Scientist: The site on this RelE/ParE family toxin, from a type II toxin-antitoxin system, mixes greasy leucines and isoleucines with charged side chains. How does a nanobody cover the first while accommodating the second?

The target is MGFFKIDPKGSTEHDLKRIDRQYIPRILEAIESLAENPFPVQSKKLKDSEASYRLRVGDYRIIYQVDQQNKTVVIYHIRHRKDAYKR

The starting nanobody is QVQLQESGGGLVQPGGSLRLSCAASGFKVDEVFSYWVRQAPEKGLEWVSTIAENNDGGYYKESVKGRFTVSRDNAKNTLYLQMNSLKPEDAAQYYCATLWPFLILSPDNYRGQGTQVTVSS

Predicted complex (target, then binder):
Amino acid sequence: MGFFKIDPKGSTEHDLKRIDRQYIPRILEAIESLAENPFPVQSKKLKDSEASYRLRVGDYRIIYQVDQQNKTVVIYHIRHRKDAYKR
Amino acid sequence: QVQLQESGGGLVQPGGSLRLSCAASGFKVDEVFSYWVRQAPEKGLEWVSTIAENNDGGYYKESVKGRFTVSRDNAKNTLYLQMNSLKPEDAAQYYCATLWPFLILSPDNYRGQGTQVTVSS
Repeated sequence: MGFFKIDPKGSTEHDLKRIDRQYIPRILEAIESLAENPFPVQSKKLKDSEASYRLRVGDYRIIYQVDQQNKTVVIYHIRHRKDAYKR
Repeated sequence: QVQLQESGGGLVQPGGSLRLSCAASGFKVDEVFSYWVRQAPEKGLEWVSTIAENNDGGYYKESVKGRFTVSRDNAKNTLYLQMNSLKPEDAAQYYCATLWPFLILSPDNYRGQGTQVTVSS
């Protein structure tokens, strides 16, 4: 049983600073759990992408990719559900 | 350059208390999110607590909420973790981090050597 490396892109720190503070513990625990299992049953594959997923945490979505060859979960965004499709 | 040095670990009995310190240089502790994480043998890194920039309150993993308190002293540029009511499951190497906490999962990331907390009866 191996752990995936978590590679958060620079945008994720800015996203975390802008979310409702009450979600911080839940979001950090959800990201922690992706290192053990990057494909939890509540995660969904994003449209038009082979490797991109979103994980729901309340009103927020964690947008990530899984690089299985390098055992890395790349976190791109933490977005409110209303903003999840913006780039 | 960002540097972090953890201290204050040790051996305590269950129910005991420890205060961990994290001396920081190269940045101001009140200008960034700061985190405490821990690693026990055969486990991955576990997020423990967070203190946001310009925030008086801390955020905690559920299993430590009510027992641990994170704080900072801006004059000393130092973060603290007060750990009360320690349990055997709290035994771990403790690290502070000032950037995204899961960068510590990467081998070349910003952390000190950590400080060991051991809880034994």

Colleague: We can compare mutants with the reference, the best design so far. All structures and binding outcomes here are computed, and none is measured. Numbering runs sequentially along each chain, without an antibody scheme.

Scientist: Relative to the starting design, would Trp100Ser in CDR3 raise or lower predicted binding?

Colleague: Lower it. The binder's Trp100 rests against the target's Pro8, Thr12, Leu16, Ile31 and Ile78, while the serine mutant has no reliable pose. Serine is probably too small and polar to cover that surface.

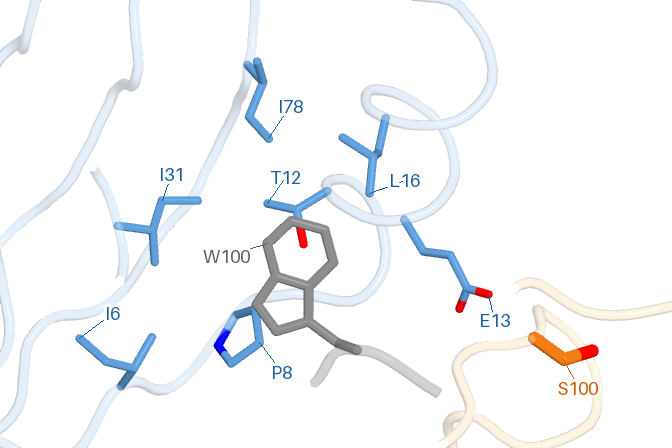
Trp100Ser, with the old side chain gray, the new one orange, and target residues including Pro8, Thr12 and Leu16 blue. Dashes in these pictures mark polar contacts in a single prediction; the discussion ignores those that don't recur across predictions.

Scientist: Does Phe102His, also in CDR3, improve complementarity?

Colleague: No, predicted binding worsens. Phenylalanine meets the target's Ile6, on a strand, and Ile31 and Glu32, on a helix. The mutant cannot be placed confidently. Histidine keeps a ring, but a smaller, more polar one that presumably suits the isoleucines less.

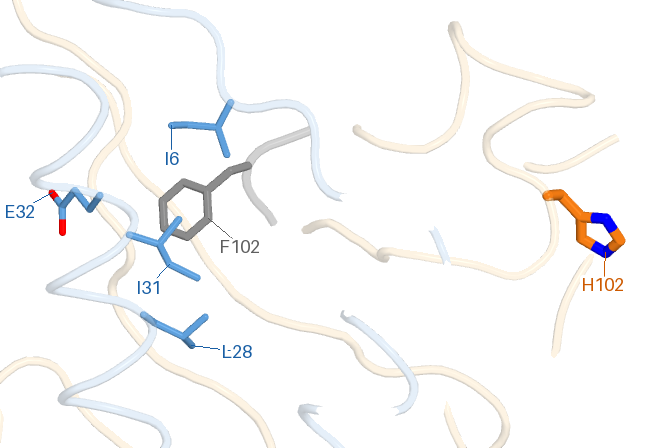
Phe102His beside target Ile6, Leu28, Ile31 and Glu32.

Scientist: How does Phe102Ser affect the bound state?

Colleague: It is predicted to be greatly destabilised. No dependable pose emerges, and removing the ring probably leaves target Ile6 and Ile31 uncovered.

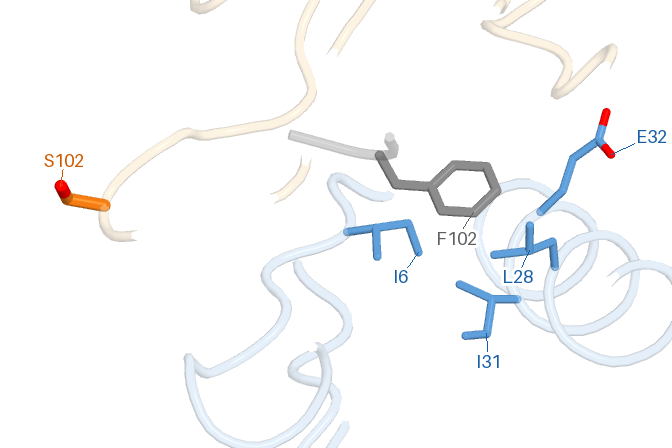
Phe102Ser beside target Ile6, Leu28, Ile31 and Glu32.

Scientist: Suppose I claim that Phe102Trp binds better than the reference. Do you agree?

Colleague: I agree, as a prediction, and it becomes the reference. Tryptophan keeps phenylalanine's partners and also reaches target Leu28, so the larger ring seems to fill the patch better. Elsewhere, binder Lys61 gains a salt bridge to target Glu29, and binder Trp100 a hydrogen bond to target Thr12.

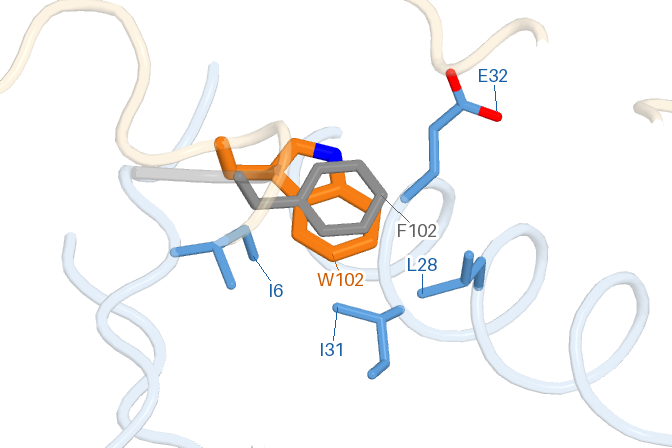
Phe102Trp beside target Ile6, Leu28, Ile31 and Glu32.

Scientist: Does Phe33Gly, in CDR1, undermine what the reference does well?

Colleague: Yes, severely, according to the prediction. Phe33 lies against the target's helical residues Leu16, Lys17, Arg21 and Ile24, where lysine and arginine can offer their carbon chains to a ring. Glycine has nothing to pack there and may loosen the loop, which could explain the mutant's uncertain placement.

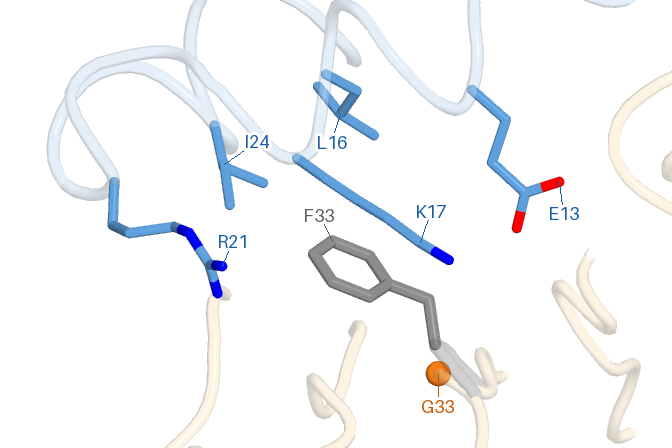
Phe33Gly beside target Leu16, Lys17, Arg21 and Ile24.

Scientist: Does binding get worse or better with Glu53Gln in CDR2?

Colleague: It is expected to get worse. Glu53 has no steady partner in this reference, and glutamine only grazes target Lys17. Binder Phe33 loses target Arg21, and binder Lys61 loses its bridge to target Glu29. A negative charge may help near this basic patch, but the direct contacts explain little.

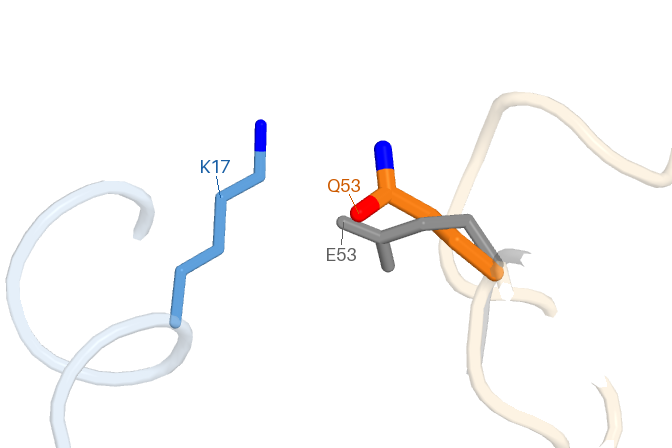
Glu53Gln beside target Lys17.

Scientist: Would Trp102Met be expected to raise or lower binding?

Colleague: Lower it sharply, in the prediction. The indole spans target Ile6, Leu28, Ile31 and Glu32, whereas methionine yields no trustworthy pose. Hydrophobicity alone seems insufficient without a broad, rigid face.

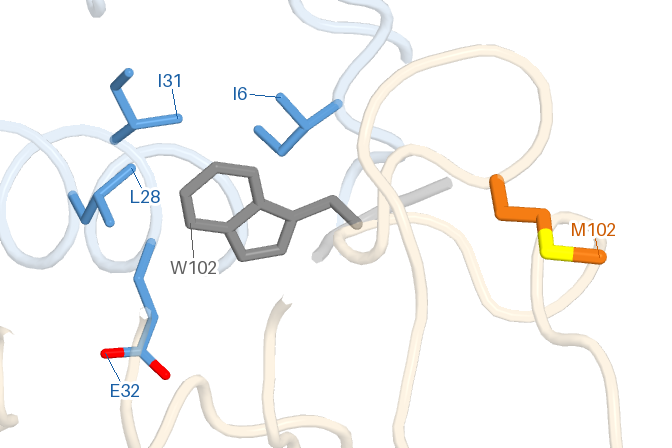
Trp102Met beside target Ile6, Leu28, Ile31 and Glu32.

Scientist: Does Trp102Gly improve the fit?

Colleague: No, computed binding is far worse. Glycine removes the whole side chain facing those same residues, probably leaving a gap, and the binder finds no convincing position.

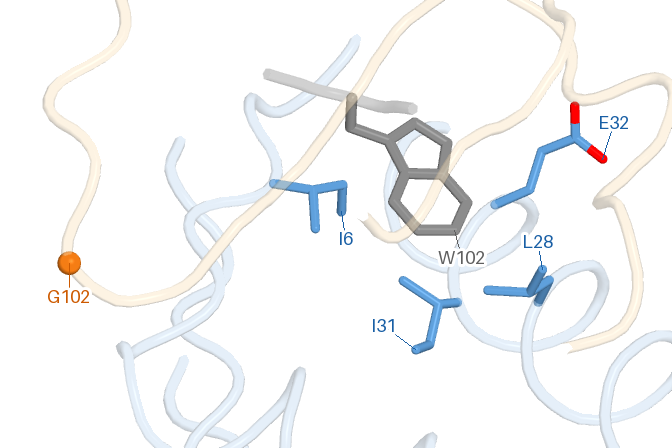
Trp102Gly beside target Ile6, Leu28, Ile31 and Glu32.

Scientist: How would you characterise the impact of Phe33Glu?

Colleague: The modelled complex is strongly destabilised, with no reliable pose. Glutamate could in principle pair with target Lys17 or Arg21, but it probably makes a poor substitute for a ring against Leu16 and Ile24.

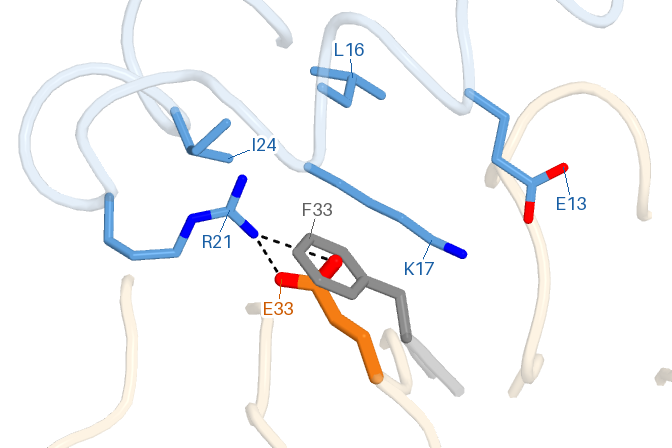
Phe33Glu beside target Leu16, Lys17, Arg21 and Ile24.

Scientist: My claim is that Thr50Val, in CDR2, beats the reference. Agree or disagree?

Colleague: Agree, it is predicted to bind better, and Val50 joins Trp102 in the reference. Threonine just brushes target Leu28, while valine packs against it. Swapping a hydroxyl for a methyl plausibly suits that leucine. Binder Trp47 trades packing against target Glu29 for a hydrogen bond to it, and gains packing with Glu32. Meanwhile, binder Tyr59 loses target Ile24, and binder Glu62 loses its backbone hydrogen bond to target Glu29.

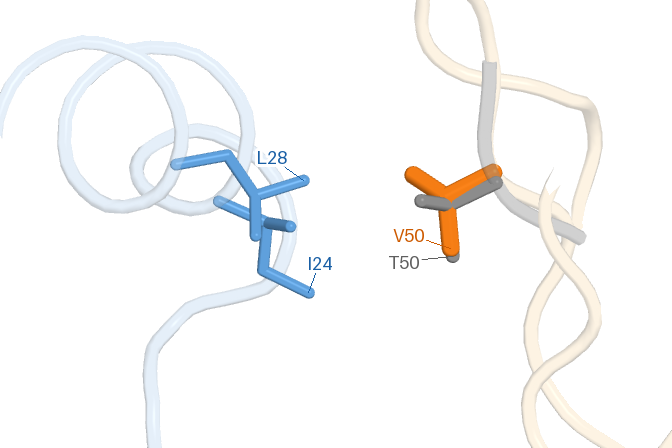
Thr50Val beside target Ile24 and Leu28.

Scientist: Does Trp100Ser+Trp102Ser+Ser106Asp, all in CDR3, undermine the reference?

Colleague: Yes, predicted binding falls steeply. Both rings' packing disappears: Ser100 merely grazes target Glu13, and Ser102 holds nothing steadily. Position 106 has no steady partner before or after. The binder shifts, its Leu103 leaving target Pro8 and its Glu53 bridging to target Lys17. The missing rings are the likely cause, though the mutations aren't separated here.

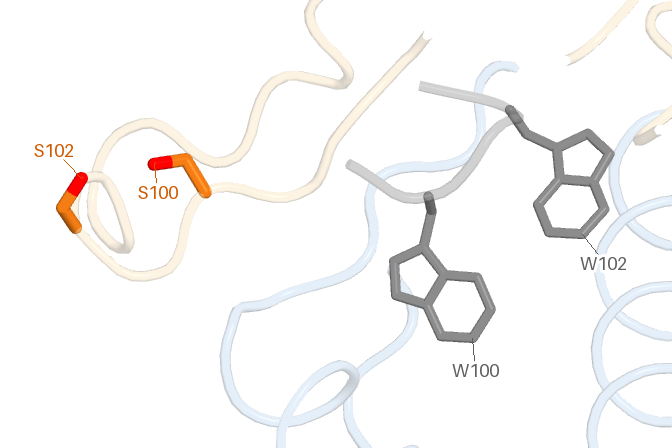
Trp100Ser+Trp102Ser, with no target residue close enough to draw.

Scientist: Is binding worse or better with Phe33Tyr+Asn54Gly+Trp102Gly?

Colleague: Worse, as modelled. Tyr33 hydrogen-bonds to the backbone of target Leu16 and keeps Leu16 and Lys17, but gives up Arg21 and Ile24. Gly54, in CDR2, loses a glancing contact with target Arg21, and Gly102 has no steady partner. The pose moves, with binder Trp100 losing part of its grip and binder Glu53 pairing with target Lys17. Trp102Gly is unfavourable alone, so the other mutations are hard to judge.

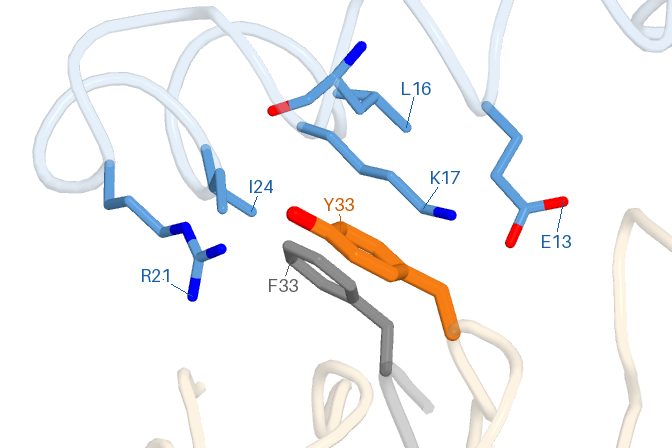
Phe33Tyr beside target Leu16, Lys17, Arg21 and Ile24.

Scientist: Would Trp102Ser alone raise or lower binding?

Colleague: It is predicted to lower it. Serine keeps none of the indole's contacts, the binder shifts, and its Trp100 loses target Pro8 and Thr12. A ring at 102 may therefore help seat its neighbour too.

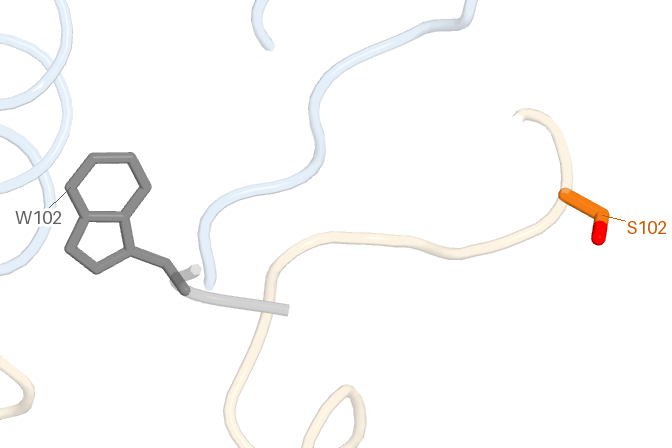
Trp102Ser, with no target residue close enough to draw.

Scientist: Does Val50Pro improve complementarity?

Colleague: No, computed binding is much worse. Valine sits against target Leu28, while the proline mutant has no credible pose. Proline is also nonpolar, but it restricts the backbone and lacks an amide hydrogen, so it may distort the local fold.

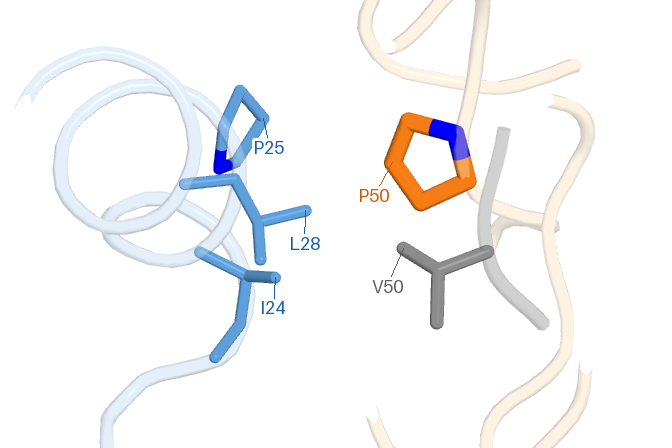
Val50Pro beside target Ile24, Pro25 and Leu28.

Scientist: What does Phe33Gln do to the bound state?

Colleague: It is expected to destabilise it. Glutamine hydrogen-bonds to target Arg21 but loses the ring's packing, and binder Tyr35 and Val50 both come off target Leu28. The polar bond apparently cannot repay that lost coverage.

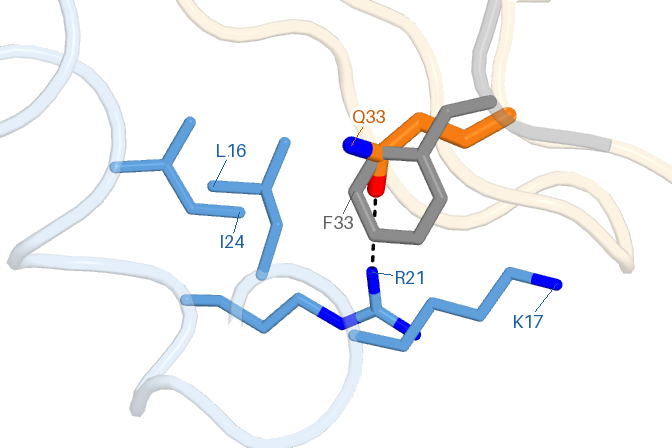
Phe33Gln beside target Leu16, Lys17, Arg21 and Ile24.

Scientist: Suppose I claim that Phe33Trp+Trp100Phe+Trp102Phe beats the reference. Do you agree?

Colleague: I agree, predicted binding improves, and it becomes the reference. Trp33 keeps target Lys17 and Ile24 but drops Leu16 and Arg21. Phe100 keeps target Pro8, Thr12 and Leu16, losing Leu28, Ile31, Ile78 and the hydrogen bond. Phe102 retains all of tryptophan's partners. Binder Tyr35 moves from target Leu28 to Leu16, binder Tyr59 regains target Ile24, and binder Val50 loses target Leu28. These contacts don't readily explain the gain. The rings may fit better together, but no single mutation can take the credit.

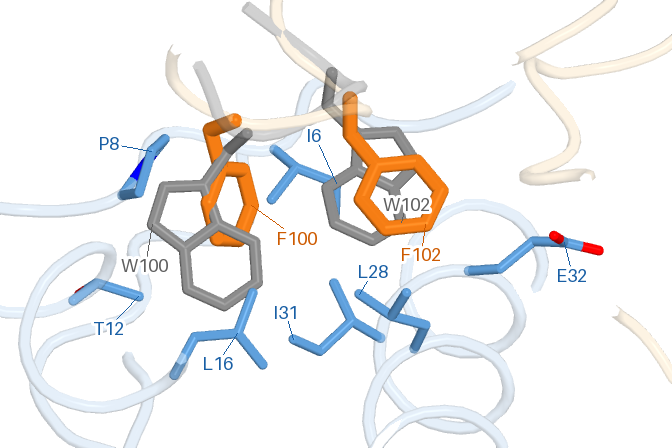
Trp100Phe+Trp102Phe beside target Ile6, Pro8, Thr12, Leu16, Leu28, Ile31 and Glu32.

Scientist: Which design ranks highest overall?

Colleague: That one, predicted to bind far better than the start. It carries Phe33Trp+Thr50Val+Trp100Phe, with position 102 back at phenylalanine.

Its sequence is QVQLQESGGGLVQPGGSLRLSCAASGFKVDEVWSYWVRQAPEKGLEWVSVIAENNDGGYYKESVKGRFTVSRDNAKNTLYLQMNSLKPEDAAQYYCATLFPFLILSPDNYRGQGTQVTVSS

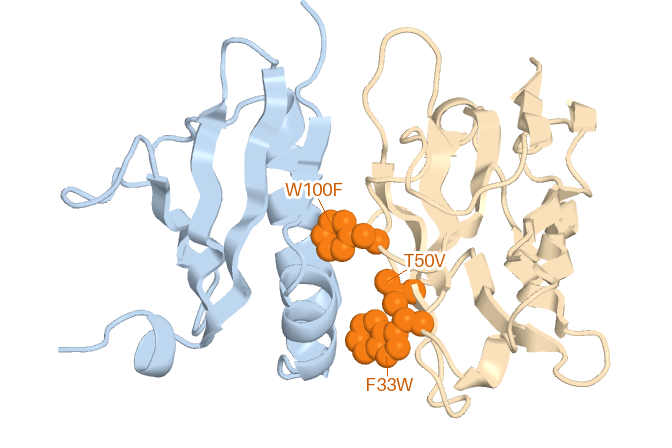
The whole final complex, with the target pale blue, the binder pale orange, and side chains that differ from the start as orange spheres.

Scientist: What does this target want from a binder?

Colleague: The predictions favour aromatic rings at binder positions 33, 100 and 102, with tryptophan, phenylalanine and phenylalanine the best combination here. Position 33 faces target Lys17 and Ile24, position 100 covers Pro8, Thr12 and Leu16, and position 102 spans Ile6, Leu28, Ile31 and Glu32. Valine is preferred at 50, and binder Trp47 and Tyr59 extend the packing. Complementary charges accompany this core in the final model: binder Glu53 and Asp56 pair with target Arg21, and binder Lys61 with target Glu29 and Glu32. The predictions disfavour small, polar or flexible replacements for the rings, proline at 50, and neutralising Glu53 to glutamine.